The target was PsbQ, an extrinsic protein of photosystem II, here from cyanobacteria. The binder, a nanobody, sat on a mostly helical site that combined the target's N-terminal stretch with two later helical segments, a surface of hydrophobic side chains mixed with charged ones. All structures and outcomes here were computed rather than measured, so experiments might tell a different story.

Target sequence: MLRVPGVVADLTTSLTVEEKVAFRRQSIRVMKEQFELATVAAKAQDYAIARDNFFVPGRRIWFMFGGTIKRQSPTLYEPLQSRLNRINTSLGQSRPQQNALMSDLQEVNRLMQQAVTTSDANL

Starting nanobody: QVQLVESGGGLVQAGGSLRLSCTASGYTIVLFNLAWYRQAPGKERELVAAIGIFNRTTYADSVKGRFTISRDNTKNTVSLQMDSLKPEDTAVYYCNAQLLFGGDEPADEFWGQGTQVTVSS

Backbone model:
Amino acid sequence: MLRVPGVVADLTTSLTVEEKVAFRRQSIRVMKEQFELATVAAKAQDYAIARDNFFVPGRRIWFMFGGTIKRQSPTLYEPLQSRLNRINTSLGQSRPQQNALMSDLQEVNRLMQQAVTTSDANL
Amino acid sequence: QVQLVESGGGLVQAGGSLRLSCTASGYTIVLFNLAWYRQAPGKERELVAAIGIFNRTTYADSVKGRFTISRDNTKNTVSLQMDSLKPEDTAVYYCNAQLLFGGDEPADEFWGQGTQVTVSS
Repeated sequence: MLRVPGVVADLTTSLTVEEKVAFRRQSIRVMKEQFELATVAAKAQDYAIARDNFFVPGRRIWFMFGGTIKRQSPTLYEPLQSRLNRINTSLGQSRPQQNALMSDLQEVNRLMQQAVTTSDANL
Repeated sequence: QVQLVESGGGLVQAGGSLRLSCTASGYTIVLFNLAWYRQAPGKERELVAAIGIFNRTTYADSVKGRFTISRDNTKNTVSLQMDSLKPEDTAVYYCNAQLLFGGDEPADEFWGQGTQVTVSS
């Protein structure tokens, strides 16, 4: 399928500075919400649902916005990256180690709340 | 994995109306640019309508004023209201979602299976 560049460029590259800031904030909030849903599912040991909620925010959105967090809050970036890597590995296995997974998810949730707060303050 | 499921296609007489719906599962559509494409037999797939994350829309010239794209992020759904249908609108309609952000990065792109719309004269 050929991409239609004009449609994509018009909807994405024409964002104002204010809209780009709002998009970044919304992306961080969506990431936080999906990690919370993954945590609830993992607590219930429903690892299929935990994977569904984690892998797009943990891998795709983090790839897009992790650099922004690194620049704005380097003390948040390093522990987030480390914990997300461990969660990615754990949820990629058929039988995650429950206690370690929950500890990592809970720490990610704590750090993501700080990331939301930092994002809101950096207008 | 993000999965897109279209519904609402069918047979309708010229001048009639049809509403297509596309529901996403596996991820929220909040960050996605959403679109409807169509492909008639023997023709290339073409954009019909698109809606961005801030609800800006664009339409193919052939459907402007007749079709309306909308999104409902709480229902994880994008819709296409098609009014004043013509036989030329006969095609398979595909839902498309693109997770794009500013620049040269490859984007996640997802397609539905397609739904047939047939407009009889």

Numbering runs sequentially along each chain, not by an antibody scheme. Mutations were always in the nanobody, and the residues they touched were the target's. Each mutant was compared with the baseline, the best design up to that point.

The first mutant changed arginine 56 to tryptophan in CDR2. The arginine had hydrogen-bonded to the target's Ser14, including its backbone, and formed a salt bridge with Glu19. The mutant ranked worse, and the model could not place it reliably. Tryptophan lacks the charge and most of the hydrogen-bond donors, so it probably could not hold this polar patch.

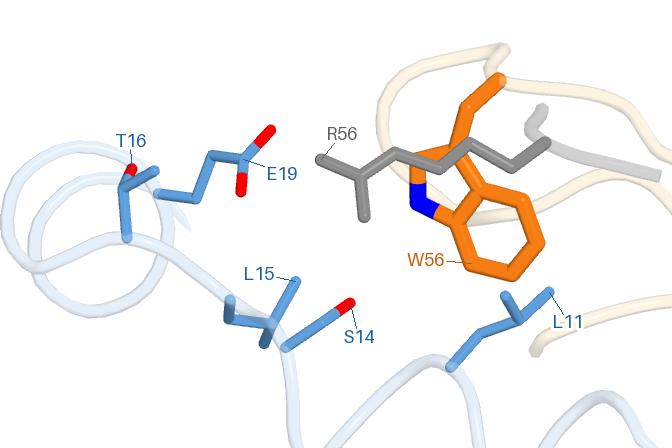
Arginine 56 to tryptophan near Ser14 and Glu19, with the old side chain gray, the new one orange and target residues blue. Here and below, any dashes link polar atoms that lie close in one sampled model; the description keeps to bonds found in a majority of the models.

In CDR1, leucine 31, which lay against the target's Phe23, Gln26, Ser27, Val30 and Ile61, became isoleucine. This was computed to be favorable and became the baseline. Isoleucine touched the same residues, while the nanobody's Thr28 gained the target's Val30 and its Glu105 lost Phe63. Branching nearer the backbone may have suited the pocket or steadied the loop.

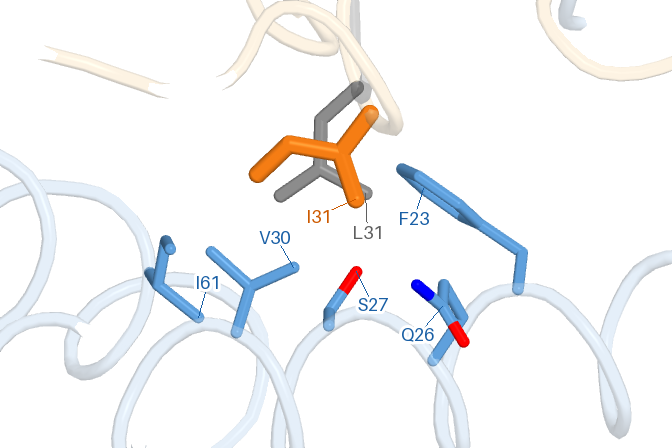
Leucine 31 to isoleucine among Phe23, Gln26, Ser27, Val30 and Ile61.

Next came tyrosine 27 to alanine in CDR1 and leucine 100 to methionine in CDR3. The tyrosine had covered Gln34, Val56 and Pro57, and the leucine Thr12 and Phe23. The pair scored above the baseline and was kept. Alanine retained only Pro57 and methionine had the same partners as leucine, so the contacts did not explain the gain.

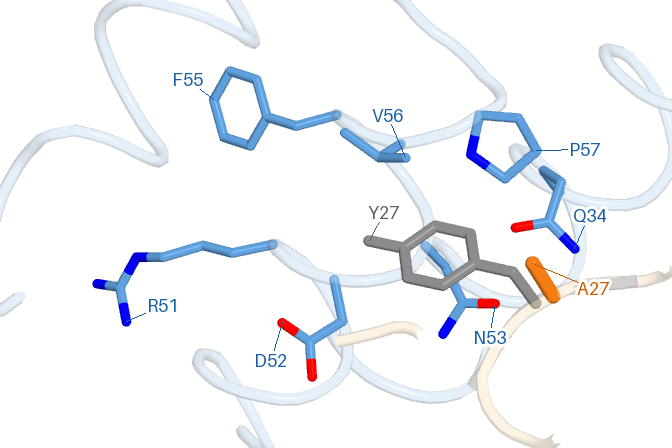
Tyrosine 27 to alanine beside Gln34, Val56 and Pro57.

Phenylalanine 54 to serine was paired with arginine 56 to tryptophan, both in CDR2. The ring had rested on Leu15, Glu19, Ala22 and Phe23, and the arginine had paired with Glu19. This mutant ranked far worse, with no dependable binding arrangement. Removing a hydrophobic contact and a salt bridge together probably left the loop little to hold.

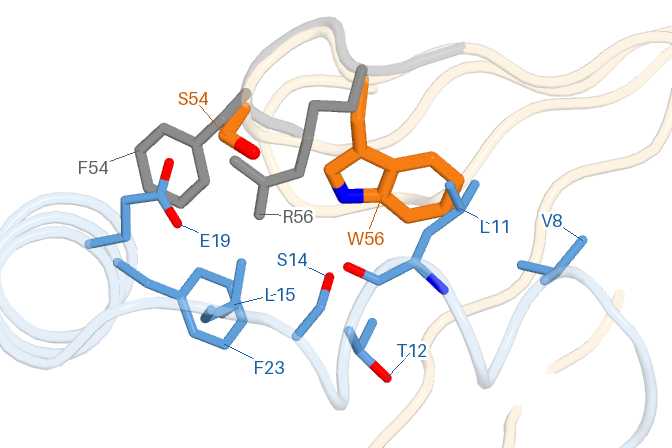
Phenylalanine 54 to serine and arginine 56 to tryptophan, laid onto the earlier pose near Leu15, Glu19 and Phe23.

Another mutant combined isoleucine 53 to proline, methionine 100 to leucine and aspartate 104 to serine. The isoleucine had touched Phe23, the methionine Thr12 and Phe23, and the aspartate nothing consistently. The combination was predicted to boost binding and was carried forward. Proline kept Phe23, leucine only grazed the target, and serine stayed free. Elsewhere, the nanobody's Phe101 reached Phe23 and its Glu109 formed a salt bridge with Arg3, which may have outweighed its Leu47 losing Val7.

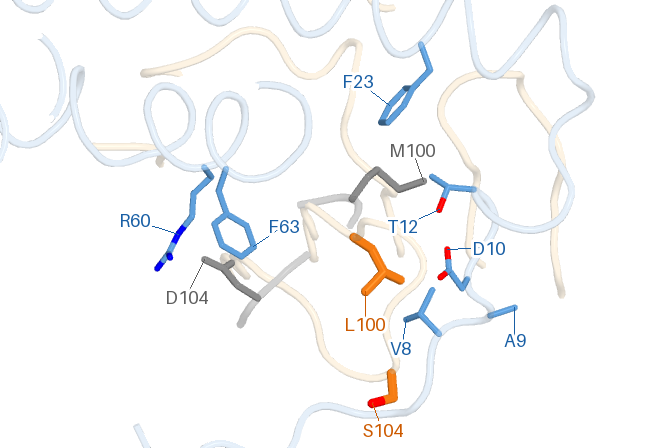
Methionine 100 to leucine and aspartate 104 to serine, with Val8, Thr12 and Phe23.

Asparagine 33 to phenylalanine in CDR1 came with phenylalanine 54 to tyrosine. The asparagine had skimmed Leu11 and Thr12, while the ring occupied its patch around Ala22. The result was inferior by the score. The new phenylalanine pressed on Leu11 and Thr12, but the nanobody shifted, the tyrosine lost Glu19 and Ala22, and the salt bridge to Arg3 disappeared. The added bulk may have displaced a better fit.

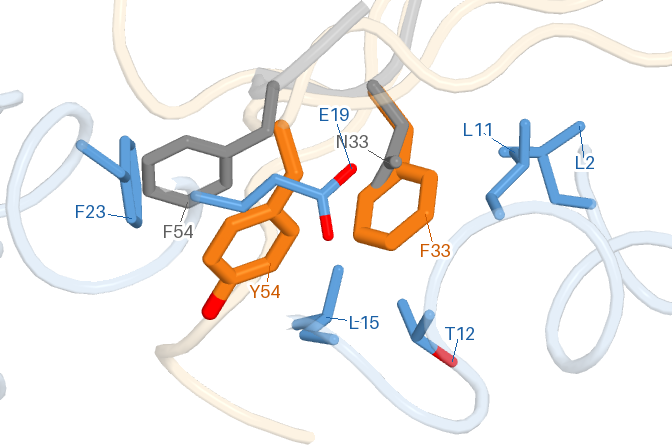
Asparagine 33 to phenylalanine and phenylalanine 54 to tyrosine near Leu11, Thr12 and Phe23, with the old binder laid onto the new pose.

Phenylalanine 54 to tyrosine was also tried with threonine 28 to valine and glutamate 109 to tyrosine. Besides the ring's usual contacts, the old residues had supplied packing on the target's Val30 and the bridge to Arg3. The mutant scored below the baseline. Tyr54 hydrogen-bonded to the backbone of Phe23 but lost Ala22, valine only brushed the target, and Tyr109 moved onto Pro5. The new hydrogen bond apparently did not repay those losses.

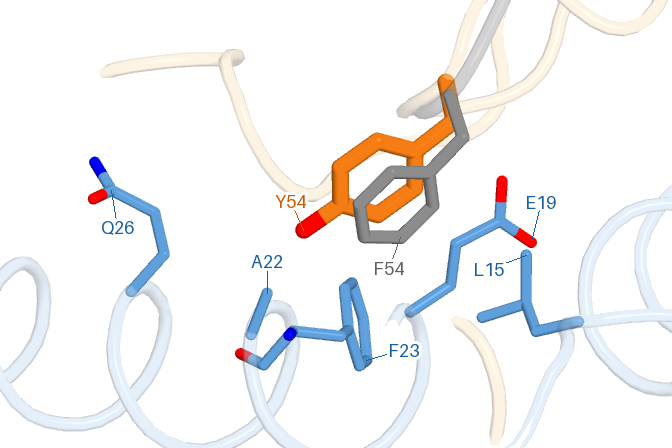
Phenylalanine 54 to tyrosine beside Leu15, Glu19, Ala22 and Phe23.

Three CDR3 neighbors then changed: leucine 100 to methionine, phenylalanine 101 to methionine and glycine 102 to leucine. The leucine and glycine had made only glancing contacts around Thr12, while the phenylalanine had touched Phe23 and Met64. This mutant ranked better and became the baseline. Met100 lay on Thr12, Leu15 and Phe23, Met101 kept Met64, and Leu102 reached Lys20, Phe23, Met64 and Phe65. Broader hydrophobic burial was the likely reason, though no single mutation could be credited.

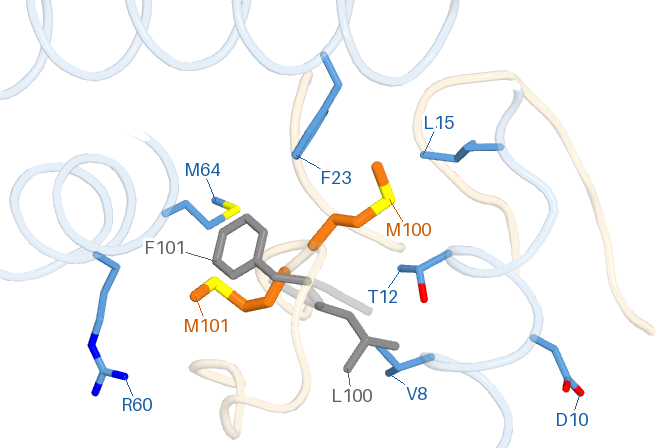
Leucine 100 and phenylalanine 101, each changed to methionine, near Thr12, Leu15, Phe23 and Met64.

Phenylalanine 54 to lysine, tested alone, replaced the ring lying on Leu15, Glu19, Ala22 and Phe23. It was computed to be strongly unfavorable, and the nanobody's placement became uncertain. Although Glu19 offered an opposite charge, this spot seemed to need a broad nonpolar face.

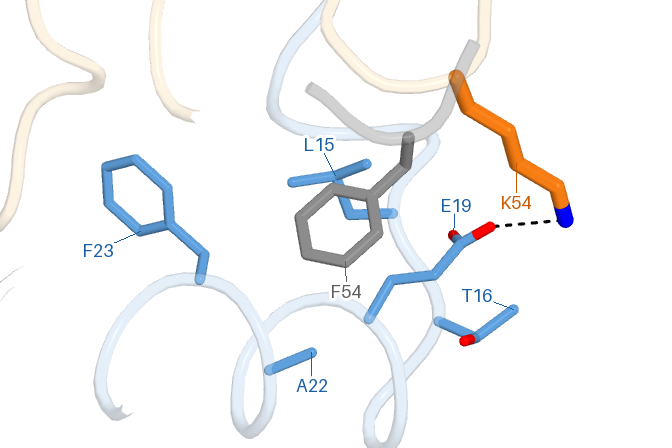
Phenylalanine 54 to lysine near Leu15, Glu19, Ala22 and Phe23.

The next mutant carried alanine 27 to leucine, asparagine 33 to valine and glycine 52 to arginine. Alanine had touched Pro57, asparagine Leu11, and glycine Leu11 only faintly. It scored far below the baseline. Leucine left Pro57 and grazed Gln34, valine moved to Val7, and arginine merely brushed Val7, Asp10 and Leu11. A long, charged side chain may have been hard to accommodate in place of glycine, but the changes were not separated.

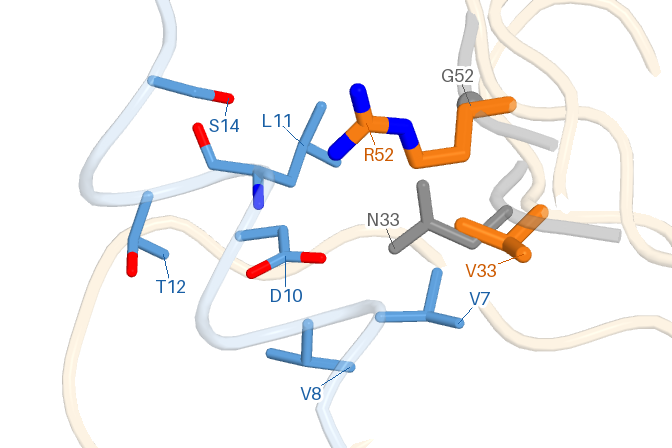
Asparagine 33 to valine and glycine 52 to arginine near Val7, Asp10 and Leu11.

Serine 104 to aspartate altered a CDR3 residue with no lasting target contact. The ranking was essentially unchanged, and serine stayed. Aspartate also found no partner, suggesting that this position mattered little, even though the nanobody's Arg56 lost its hydrogen bond to the Ser14 backbone.

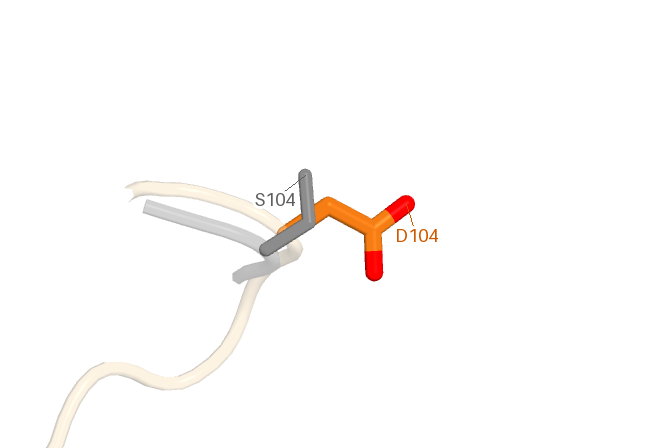
Serine 104 to aspartate, with no target residue close enough to draw.

Isoleucine 31 to leucine was combined with proline 53 to valine and methionine 101 to leucine. The old residues had, respectively, filled the pocket between Phe23 and Ile61, skimmed Phe23 and touched Met64. The set was predicted to diminish binding sharply. Both leucines kept those partners and valine sat more firmly on Phe23, so lost contacts were not the explanation. The result did agree with the earlier preference for isoleucine at 31.

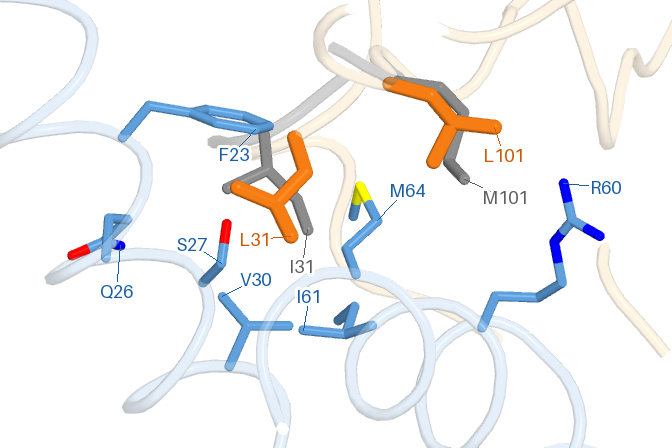
Isoleucine 31 to leucine and methionine 101 to leucine, with Phe23, Ile61 and Met64.

Isoleucine 31 to leucine appeared again, with alanine 27 to tyrosine and methionine 100 to phenylalanine. Isoleucine had occupied the same pocket, alanine had touched Pro57, and methionine Thr12, Leu15 and Phe23. The mutant was far inferior by the score. All those contacts survived, and tyrosine added the target's Val56. Side-chain shape may have counted for more than extra contact.

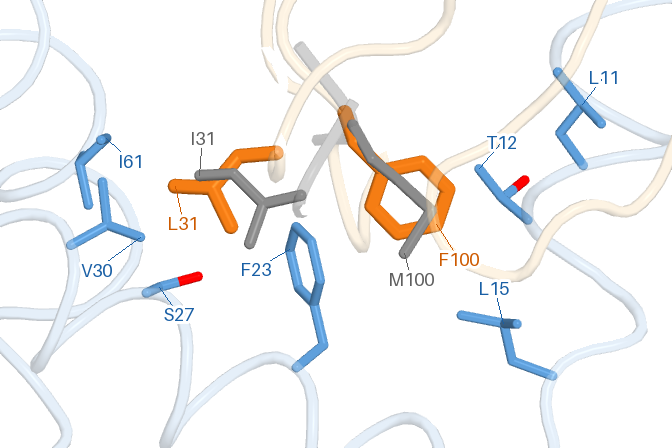
Isoleucine 31 to leucine and methionine 100 to phenylalanine near Leu15, Phe23 and Ile61.

Threonine 28 to tyrosine, phenylalanine 54 to isoleucine and aspartate 108 to glycine came together. Threonine had touched the target's Val30, the ring its usual patch, and aspartate the target's Val56 and, through a salt bridge, Arg60. The mutant ranked far worse, and no trustworthy pose emerged. Loss of the ring was a plausible cause, given the other replacements at 54, though either accompanying mutation could have contributed.

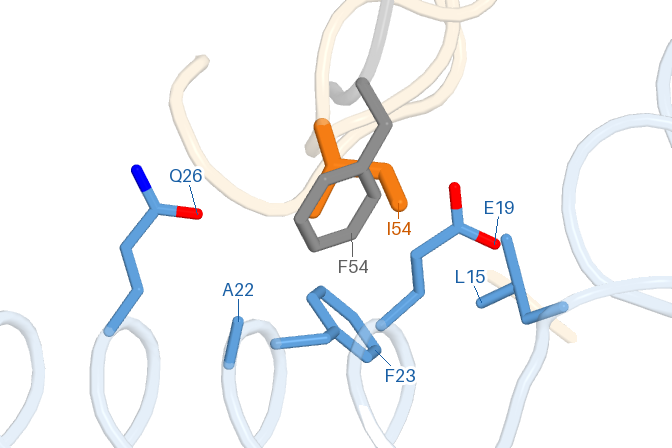
Phenylalanine 54 to isoleucine beside Leu15, Glu19, Ala22 and Phe23.

In CDR3, leucine 99 to isoleucine accompanied aspartate 108 to arginine. Leucine had lain on Pro57 and Arg60, and aspartate had formed its bridge to Arg60. The mutant scored about level with the baseline and was not adopted. Isoleucine kept both partners, while the new arginine had none. The salt bridge therefore seemed dispensable, unless small packing gains on Phe23 and Leu15 offset its loss.

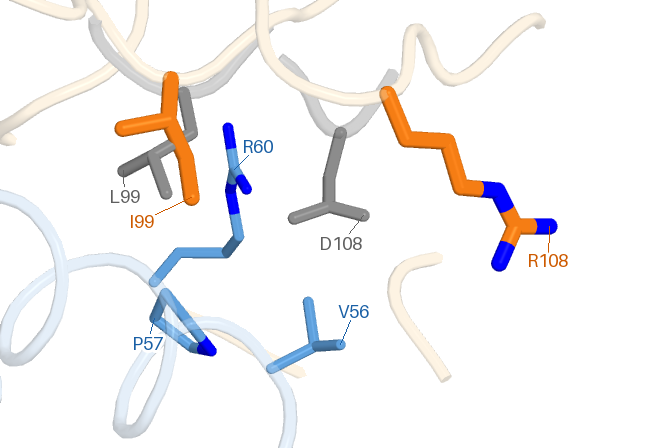
Leucine 99 to isoleucine and aspartate 108 to arginine beside Val56, Pro57 and Arg60.

Glycine 26 to aspartate joined glutamine 98 to tyrosine and methionine 100 to tyrosine. Glycine had grazed Gln34 and Asn53, glutamine had touched Val8, and methionine Thr12, Leu15 and Phe23. The changes were computed to be highly unfavorable. The pose shifted, aspartate found no partner, Tyr98 only skimmed Leu11, and Tyr100 moved to Phe63 and Met64. The nanobody's Met101 lost Met64, suggesting that the two rings had disrupted the seating of CDR3.

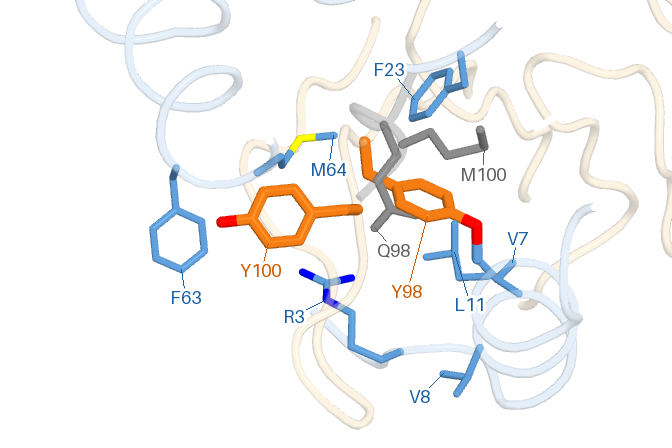
Glutamine 98 and methionine 100, each changed to tyrosine, with Val8, Leu11, Phe23 and Met64.

The best design overall was the one that introduced Met100, Met101 and Leu102 together, on top of Ala27, Ile31, Pro53 and Ser104. It ranked far better than the start, and its interface was predicted with confidence.

Final nanobody: QVQLVESGGGLVQAGGSLRLSCTASGATIVIFNLAWYRQAPGKERELVAAIGPFNRTTYADSVKGRFTISRDNTKNTVSLQMDSLKPEDTAVYYCNAQLMMLGSEPADEFWGQGTQVTVSS

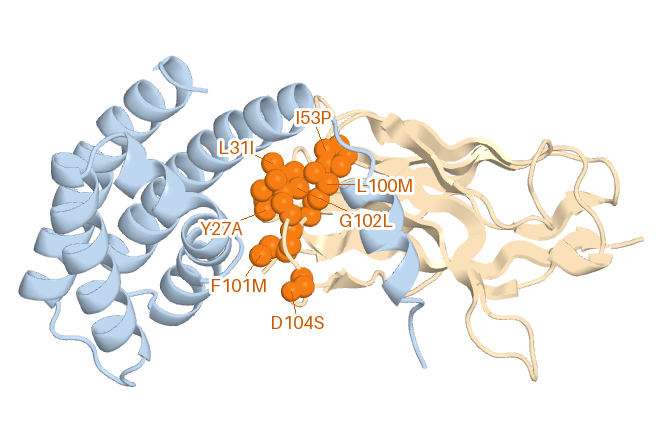
The final complex, with the target pale blue, the binder pale orange and side chains that differ from the start as orange spheres.

The predictions favored a binder that surrounded the target's Phe23 with nonpolar side chains: isoleucine at 31, phenylalanine at 54, and methionine and leucine at 100 and 102, with methionine at 101 covering the target's Met64. Beside this core, they favored arginine at 56 to engage the target's Ser14 and Glu19. Alanine sufficed at 27, position 104 accepted serine or aspartate, and the salt bridge from 108 appeared optional. The changes to avoid, on these predictions, were replacing the nanobody's Phe54, putting tryptophan at 56 and returning to leucine at 31. Rings at 33, 98 or 100 and arginine at 52 also appeared only in poorer mutants, although always alongside other mutations.